# A nanobody against *Campylobacter avium* HslJ

The target was the META domain-containing protein of *Campylobacter avium*, a putative heat shock protein HslJ.

Target sequence: MLKKLTLCLFALLFITSCAKNTSELSSEKEKSVLATYELSVMKINNKSIKVPKGFEIILFDDNTLSYKGCNVGFGSYQKSDSEISVQISGLTRKMCEKNLMDLENTFVGAFRGEFKTQTSGKNISFINKNSNFFFNILEK

Starting nanobody (both chains numbered sequentially): QVQLQESGGGLVQAGGSLRLSCAASGSTKRIYGMGWYRQAPGKQREFVAISLTRITDYAGSVKGRFTISRDNAKNTVYLQMNSLEPEDTAVYYCNVFLPSFEYWGQGTQVTVSA

Folding the sequences together gives this model.
């Protein structure tokens, strides 16, 4: 049964047409930053992990996010008053120091799905059953 | 689909400069980021630089010498490579990120002679 190969061939054939220059109005306007959060502590299954400076997420007004840590990545979120749903969809594949790679893998592996949010002063926490992420709110 | 076309590679003496370009065409309105990787003969493909909204990043070996930039109106990413060294010799691949897909270009050869 070679149906998977047939699907791939059909997908390739449909890629050949680029005759339409759909000139979307080129947006010179960049999306606006809503928030920048620097990760300081992760608590995963009741184990606290301190995070060195430089691990950040940036939330944009179009419900996308950017991530910077050892690697950089992108994703999406949906936020309400006291809840946020997050997903990191892609990540660069830079080789970093093992400790930083381990921290990043732990973060990215747990930083997904739905969280309750709690804001206090210049701090915000994302909390669910297994994970608590503590962020410093960076001003822009 | 997205199609990527790299250009600007070539032969240059050590200490010289090159500028690579990569133009994206097709269904480009949801490109989150554009970047560059490279692969020398016999080595694994390695990260060079990326441009996301409000974030740029570089491999340590190129930081300070290479600069990534984007022209979002043209869906084009550039890599300005200054102070080139023989160790920069590689095929340079353009890369773009969309929500569910990652696309790669065909690559452009950069050769730095001593």

All structures and effects on binding described here came from computational prediction, and none was measured.

## CDR3 and the CDR1–CDR2 pair

The first variant changed Glu102 to Ile in CDR3, and predicted affinity fell sharply. The glutamate had formed a salt bridge with target Arg93, which a hydrocarbon side chain cannot do. The variant could not be placed reliably on the target, suggesting that this charge pair helped anchor the nanobody.

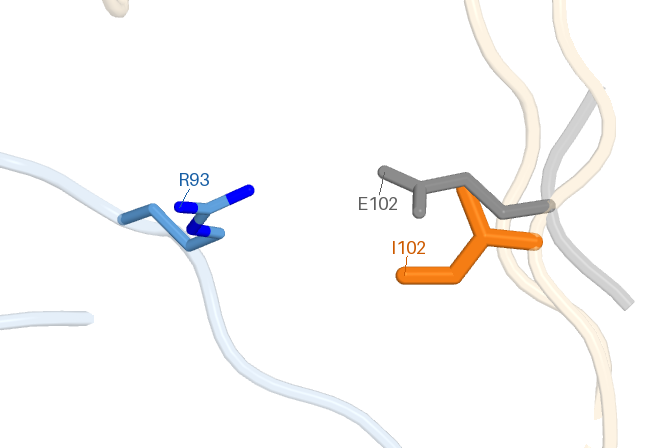
Glu102 to Ile near target Arg93, with the old side chain gray, the new one orange and target residues blue. Here and below, any dashes link polar atoms that lie close in one sampled model; the description keeps to bonds found in a majority of the models.

Changing Tyr32 to Trp in CDR1 together with Arg54 to Met in CDR2 lowered predicted affinity. Tyr32 had rested against target Thr64 and Phe74, and Arg54 against target Val33 and Phe60. The modelled binding position became uncertain, and either the larger ring or the lost charge could have been responsible.

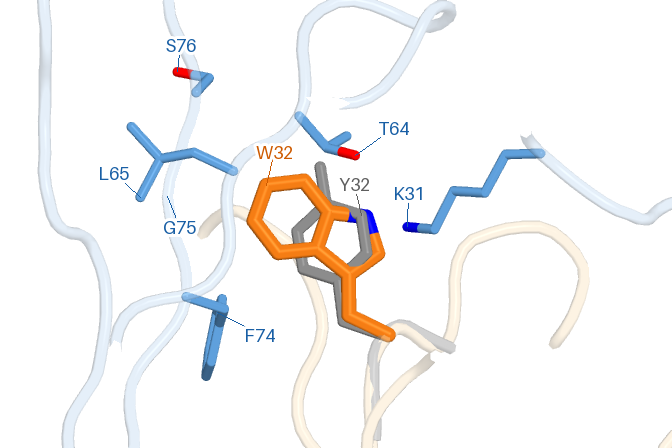
Tyr32 to Trp, with target Lys31, Thr64 and Phe74 among the residues drawn.

The next variant, Tyr32 to Arg in CDR1 with Thr53 to Pro in CDR2, outperformed the starting design in silico by a wide margin. Arg32 gave up target Thr64 but stayed against Phe74. Pro53 kept the threonine's contacts with target Lys31 and Phe60 and added a backbone hydrogen bond to Ser66. Proline may have stiffened the loop in a useful shape, although neither replacement was tested alone. Both were carried forward as the running best.

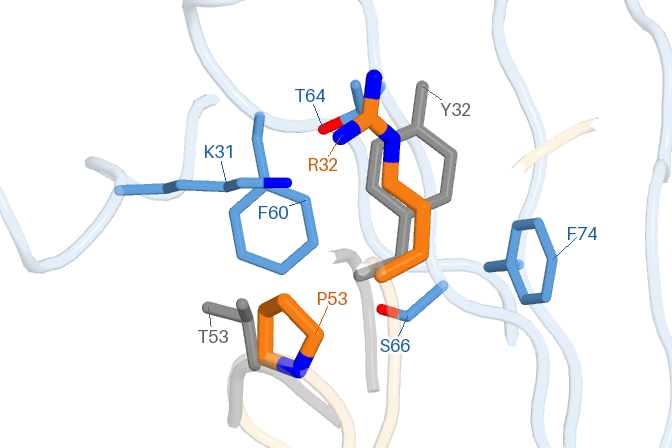
Tyr32 to Arg and Thr53 to Pro, with target Lys31, Phe60, Thr64, Ser66 and Phe74.

With Phe97 to Met in CDR3, predicted affinity rose substantially. The phenylalanine had touched only target Phe74, whereas methionine also reached Gly90 and Leu91, and binder Ser100 gained a main-chain hydrogen bond with target Ser89. A flexible hydrophobic chain probably followed this strand surface better than a rigid ring. Met97 joined the running best.

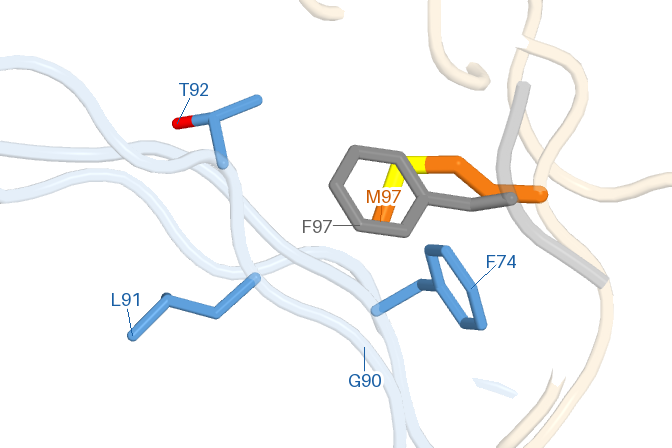
Phe97 to Met beside target Phe74, Gly90, Leu91 and Thr92.

## The margins of CDR2 and CDR3

Thr56 to Ile, in CDR2, left predicted affinity about the same and was not kept. Neither side chain made lasting contact with the target, so the added hydrophobic surface apparently had no partner.

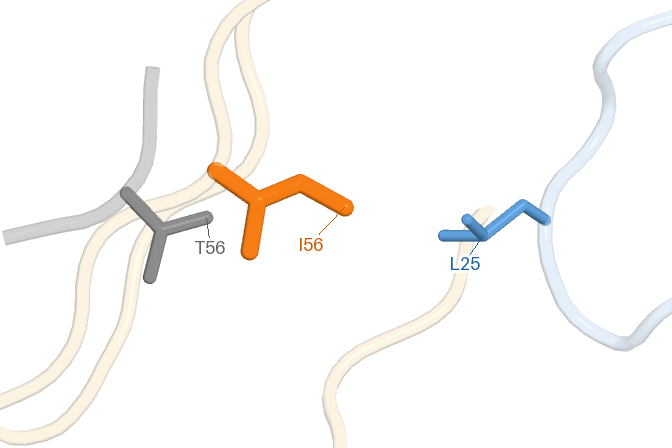
Thr56 to Ile, shown with target Leu25.

In CDR3, Leu98 to Thr performed much like the running best in silico. Leucine had only grazed target Phe74 and Ser89, and threonine grazed just Phe74. Binder Met97 lost target Gly90 and Leu91, and the Ser100 hydrogen bond disappeared, so those contacts alone probably did not explain the earlier gain. Leu98 stayed.

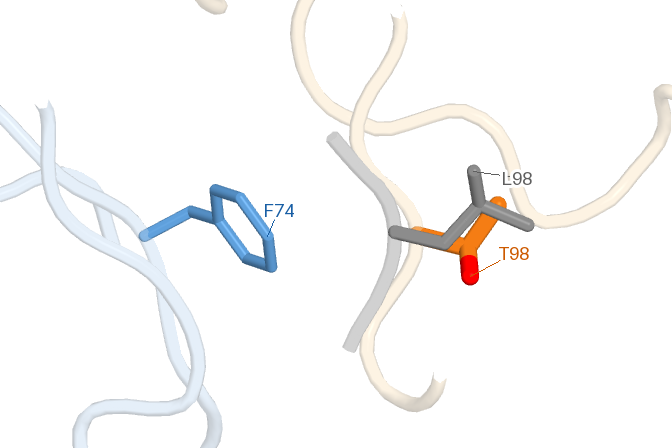
Leu98 to Thr near target Phe74.

Predicted affinity also held steady for Tyr58 to Lys in CDR2. The tyrosine's backbone had hydrogen-bonded to target Lys94, while the new lysine made only slight contact there. Neither the ring nor that bond seemed essential, and the running best was unchanged.

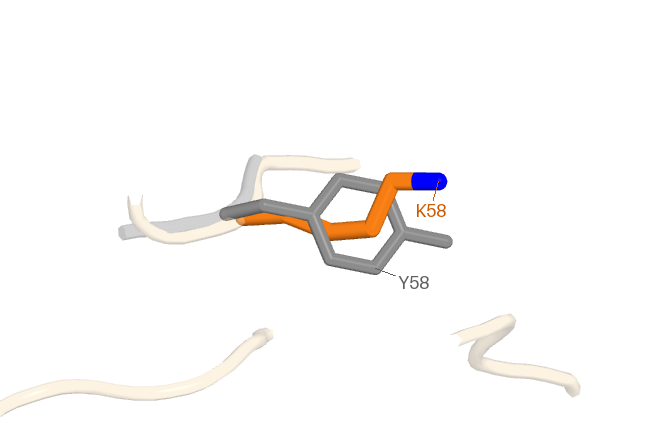
Tyr58 to Lys, with no target residue close enough to be drawn.

## Around the target's Val72–Phe74 strand

Leu52 to Gly, in CDR2, made little difference to predicted affinity and was set aside. Leucine had covered target Val72 and Gly73, whereas glycine merely brushed Phe74. The Ser100 hydrogen bond was lost, but binder Ile50 picked up target Val72, perhaps compensating for the missing side chain.

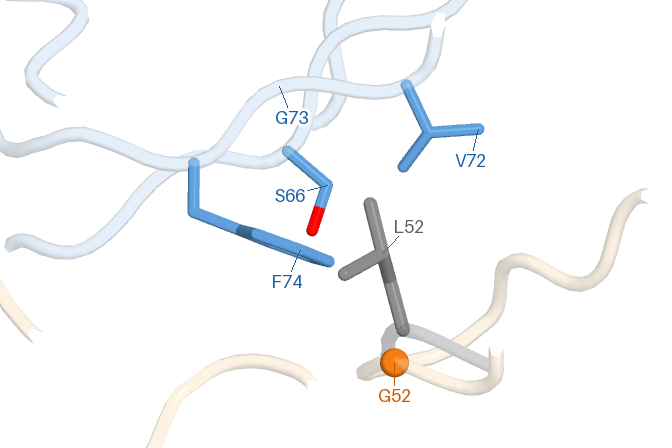
Leu52 to Gly, with target Ser66, Val72, Gly73 and Phe74.

Replacing Gly33 with Arg in CDR1 brought a large decrease in predicted affinity. Glycine had scarcely reached target Phe74. Arginine lay against Phe74 and Thr92 and hydrogen-bonded to the target backbone at Gly90 and Leu91. However, binder Met97 lost target Leu91, and Ser100 lost its bond. Despite its new contacts, the long charged chain may have crowded a space better left to CDR3.

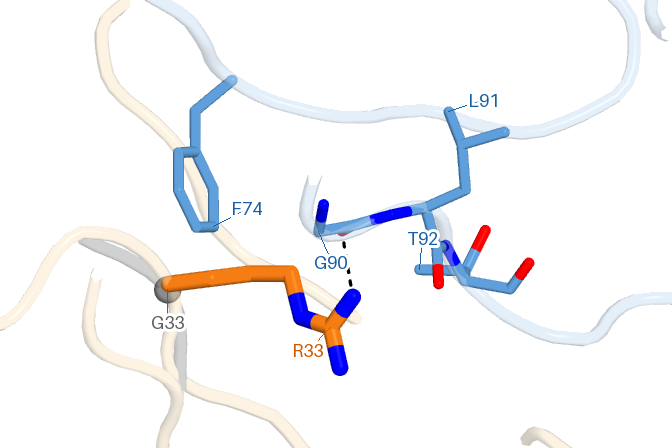
Gly33 to Arg among target Phe74, Gly90, Leu91 and Thr92.

A CDR2 variant combining Asp57 to Met with Tyr58 to Leu underperformed markedly in silico. Asp57 had touched target Val72 and formed a salt bridge with Lys94, the same residue that bonded to binder Tyr58's backbone. No dependable binding arrangement emerged. Two hydrophobic side chains may have suited this charged edge poorly, but their effects could not be separated.

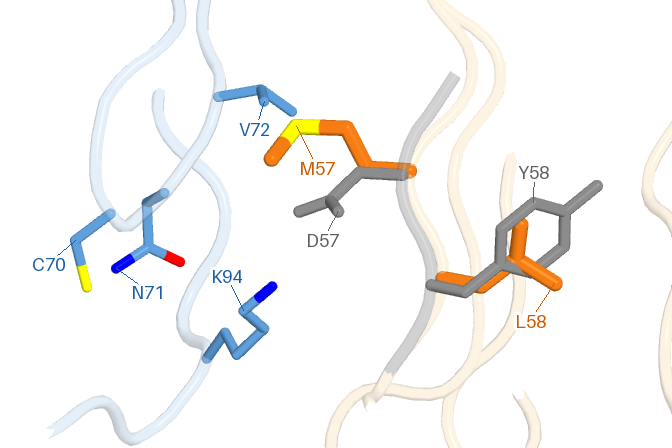
Asp57 to Met and Tyr58 to Leu, laid onto the earlier design's pose near target Val72 and Lys94.

For Leu52 to Phe in CDR2, predicted affinity dropped steeply. The ring retained the leucine's contacts with target Val72 and Gly73 and added Phe74, while the Ser100 hydrogen bond was lost. The neutral glycine variant had lost that bond too, so excess bulk against the strand was the likelier cause.

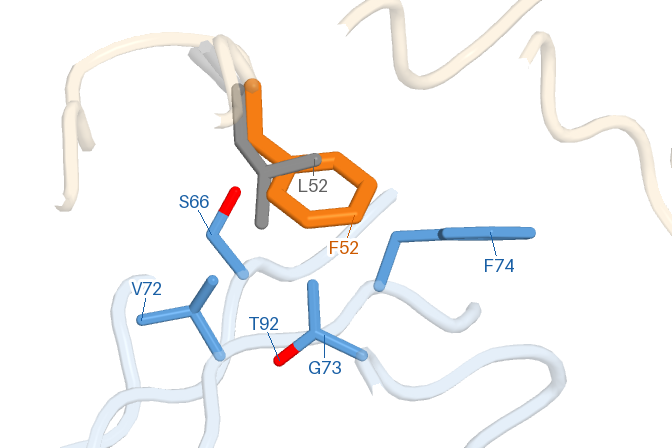
Leu52 to Phe, with target Ser66, Val72, Gly73, Phe74 and Thr92.

Pairing Leu52 to Phe with Pro53 to Asn also fell far short of the running best in silico. Phe52 now spread to target Ser66 as well. Asn53 hydrogen-bonded to target Lys31 and Ser66 but lacked the proline's contact with Phe60. Further along CDR2, Arg54 lost target Val33 and Phe60, and Ile55 lost target Ile58. Because Phe52 was already unfavorable alone, the asparagine's share was unclear.

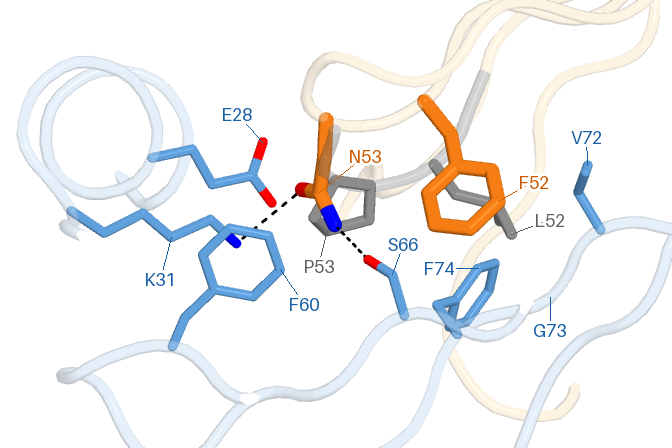
Leu52 to Phe and Pro53 to Asn, with target Lys31, Phe60, Ser66 and the Val72–Phe74 stretch.

Leu52 to Val increased predicted affinity. Valine released target Gly73 but kept Val72, which binder Ile50 now contacted too. A compact branched side chain seemed to preserve the hydrophobic contact that glycine lacked while avoiding the crowding inferred for phenylalanine. This variant became the running best.

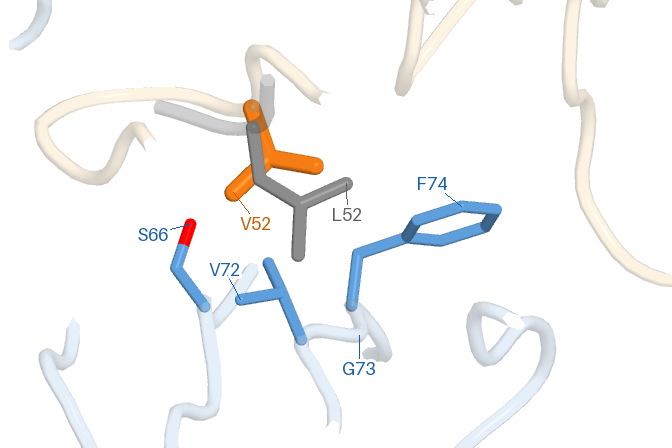
Leu52 to Val beside target Ser66, Val72, Gly73 and Phe74.

## Loop contacts across the target's strands

When Ile55 was changed to Gln in CDR2, predicted affinity decreased greatly. Isoleucine had nestled among target Ile58, Ser66, Tyr67, Lys68 and Val72, of which glutamine kept only Ile58 and Lys68. Binder Thr56 gained a backbone hydrogen bond to target Lys68, but Arg54 lost its bond to the backbone of target Lys31. The polar amide was probably a poor match for a patch flanked by aliphatic side chains.

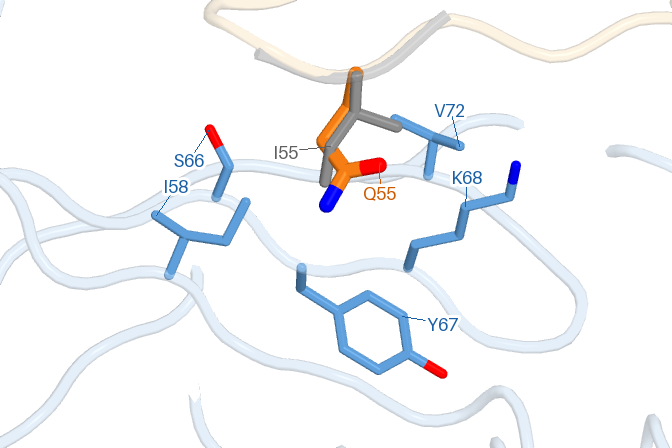
Ile55 to Gln among target Ile58, Ser66, Tyr67, Lys68 and Val72.

Ser100 to Lys, in CDR3, was roughly neutral for predicted affinity and was not adopted. The main-chain hydrogen bond with target Ser89 gave way to a glancing contact, another sign that this bond was dispensable.

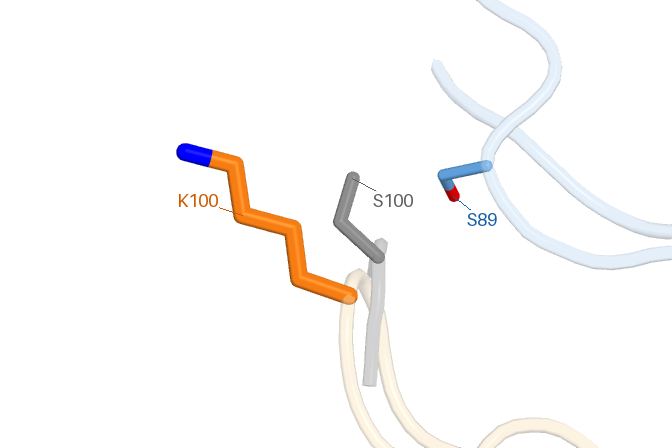
Ser100 to Lys near target Ser89.

The variant with Asp57 to Ala in CDR2 was about level with the running best in silico. Aspartate had by then formed salt bridges with both target Lys68 and Lys94 and touched Val72. Alanine kept only a faint contact with Val72, while framework Tyr37 gained contact with target Arg93. The salt bridges apparently contributed little overall, so lost charge alone was unlikely to explain the Met57–Leu58 result. Asp57 was retained.

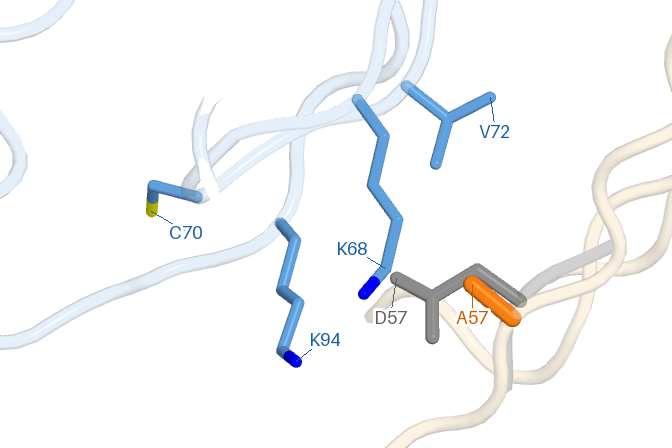
Asp57 to Ala, with target Lys68, Cys70, Val72 and Lys94.

Combining Gly33 to Ile in CDR1 with Ser100 to Ala in CDR3 sent predicted affinity far down. Ile33 pressed against target Phe74, which glycine had only skimmed, and Ala100 lost the serine's hold on target Ser89. The nanobody shifted, bringing its Pro99 onto Phe74, while Arg54 lost the target Lys31 backbone and Ile55 lost target Tyr67. Since position 100 had tolerated lysine and position 33 had not tolerated arginine, bulk at 33 was the likelier cause, though the pair did not isolate it.

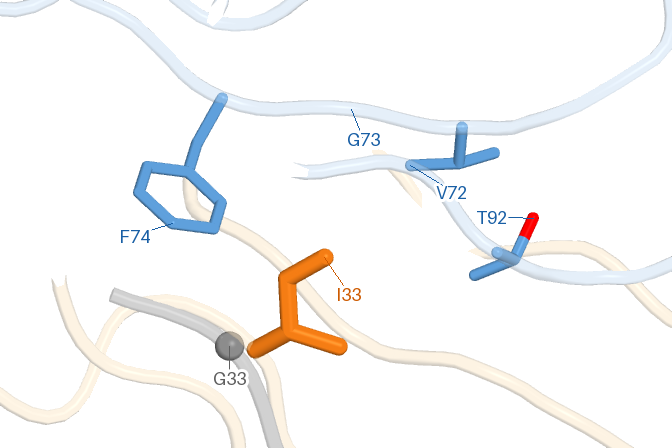
Gly33 to Ile, with target Val72, Gly73, Phe74 and Thr92.

## The assembled interface

The best design overall carried Tyr32 to Arg, Leu52 to Val, Thr53 to Pro and Phe97 to Met. It far outperformed the starting nanobody in silico, and its interface was predicted with confidence.

Final sequence: QVQLQESGGGLVQAGGSLRLSCAASGSTKRIRGMGWYRQAPGKQREFVAISVPRITDYAGSVKGRFTISRDNAKNTVYLQMNSLEPEDTAVYYCNVMLPSFEYWGQGTQVTVSA

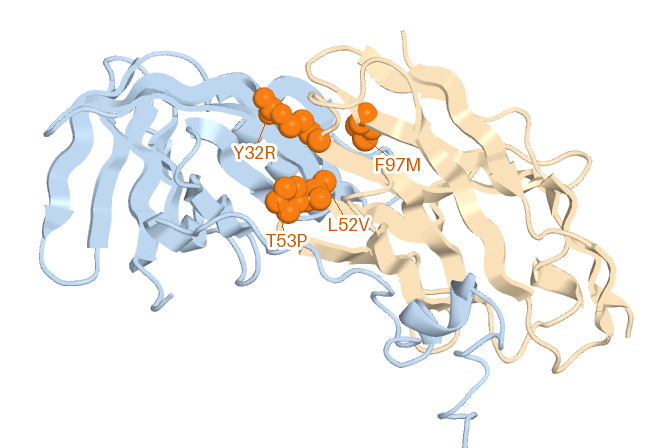
The whole final complex, with the target pale blue, the binder pale orange and the side chains that differ from the start as orange spheres.

The predictions favored modestly sized hydrophobic side chains against the target's strands: Ile55 between target Ile58 and Val72, Val52 and Ile50 over Val72, and flexible Met97 beside Phe74. They also favored Arg32 and Pro53 as a pair, and an acidic residue at 102 facing target Arg93. In the final model, binder Arg54 formed a salt bridge with target Glu30, and framework Tyr37 and Phe47 met the target's Thr92–Lys94 loop, although none was varied alone.

Binder positions 56, 57, 58, 98 and 100 each tolerated a single replacement without a clear predicted gain. The predictions argued against a side chain as large as isoleucine or arginine in place of Gly33, an aromatic ring at 52, a polar amide at 55, a hydrophobic residue at 102, and methionine and leucine together at 57 and 58. Around target Val72 and Phe74, they appeared to reward a close fit more than added bulk.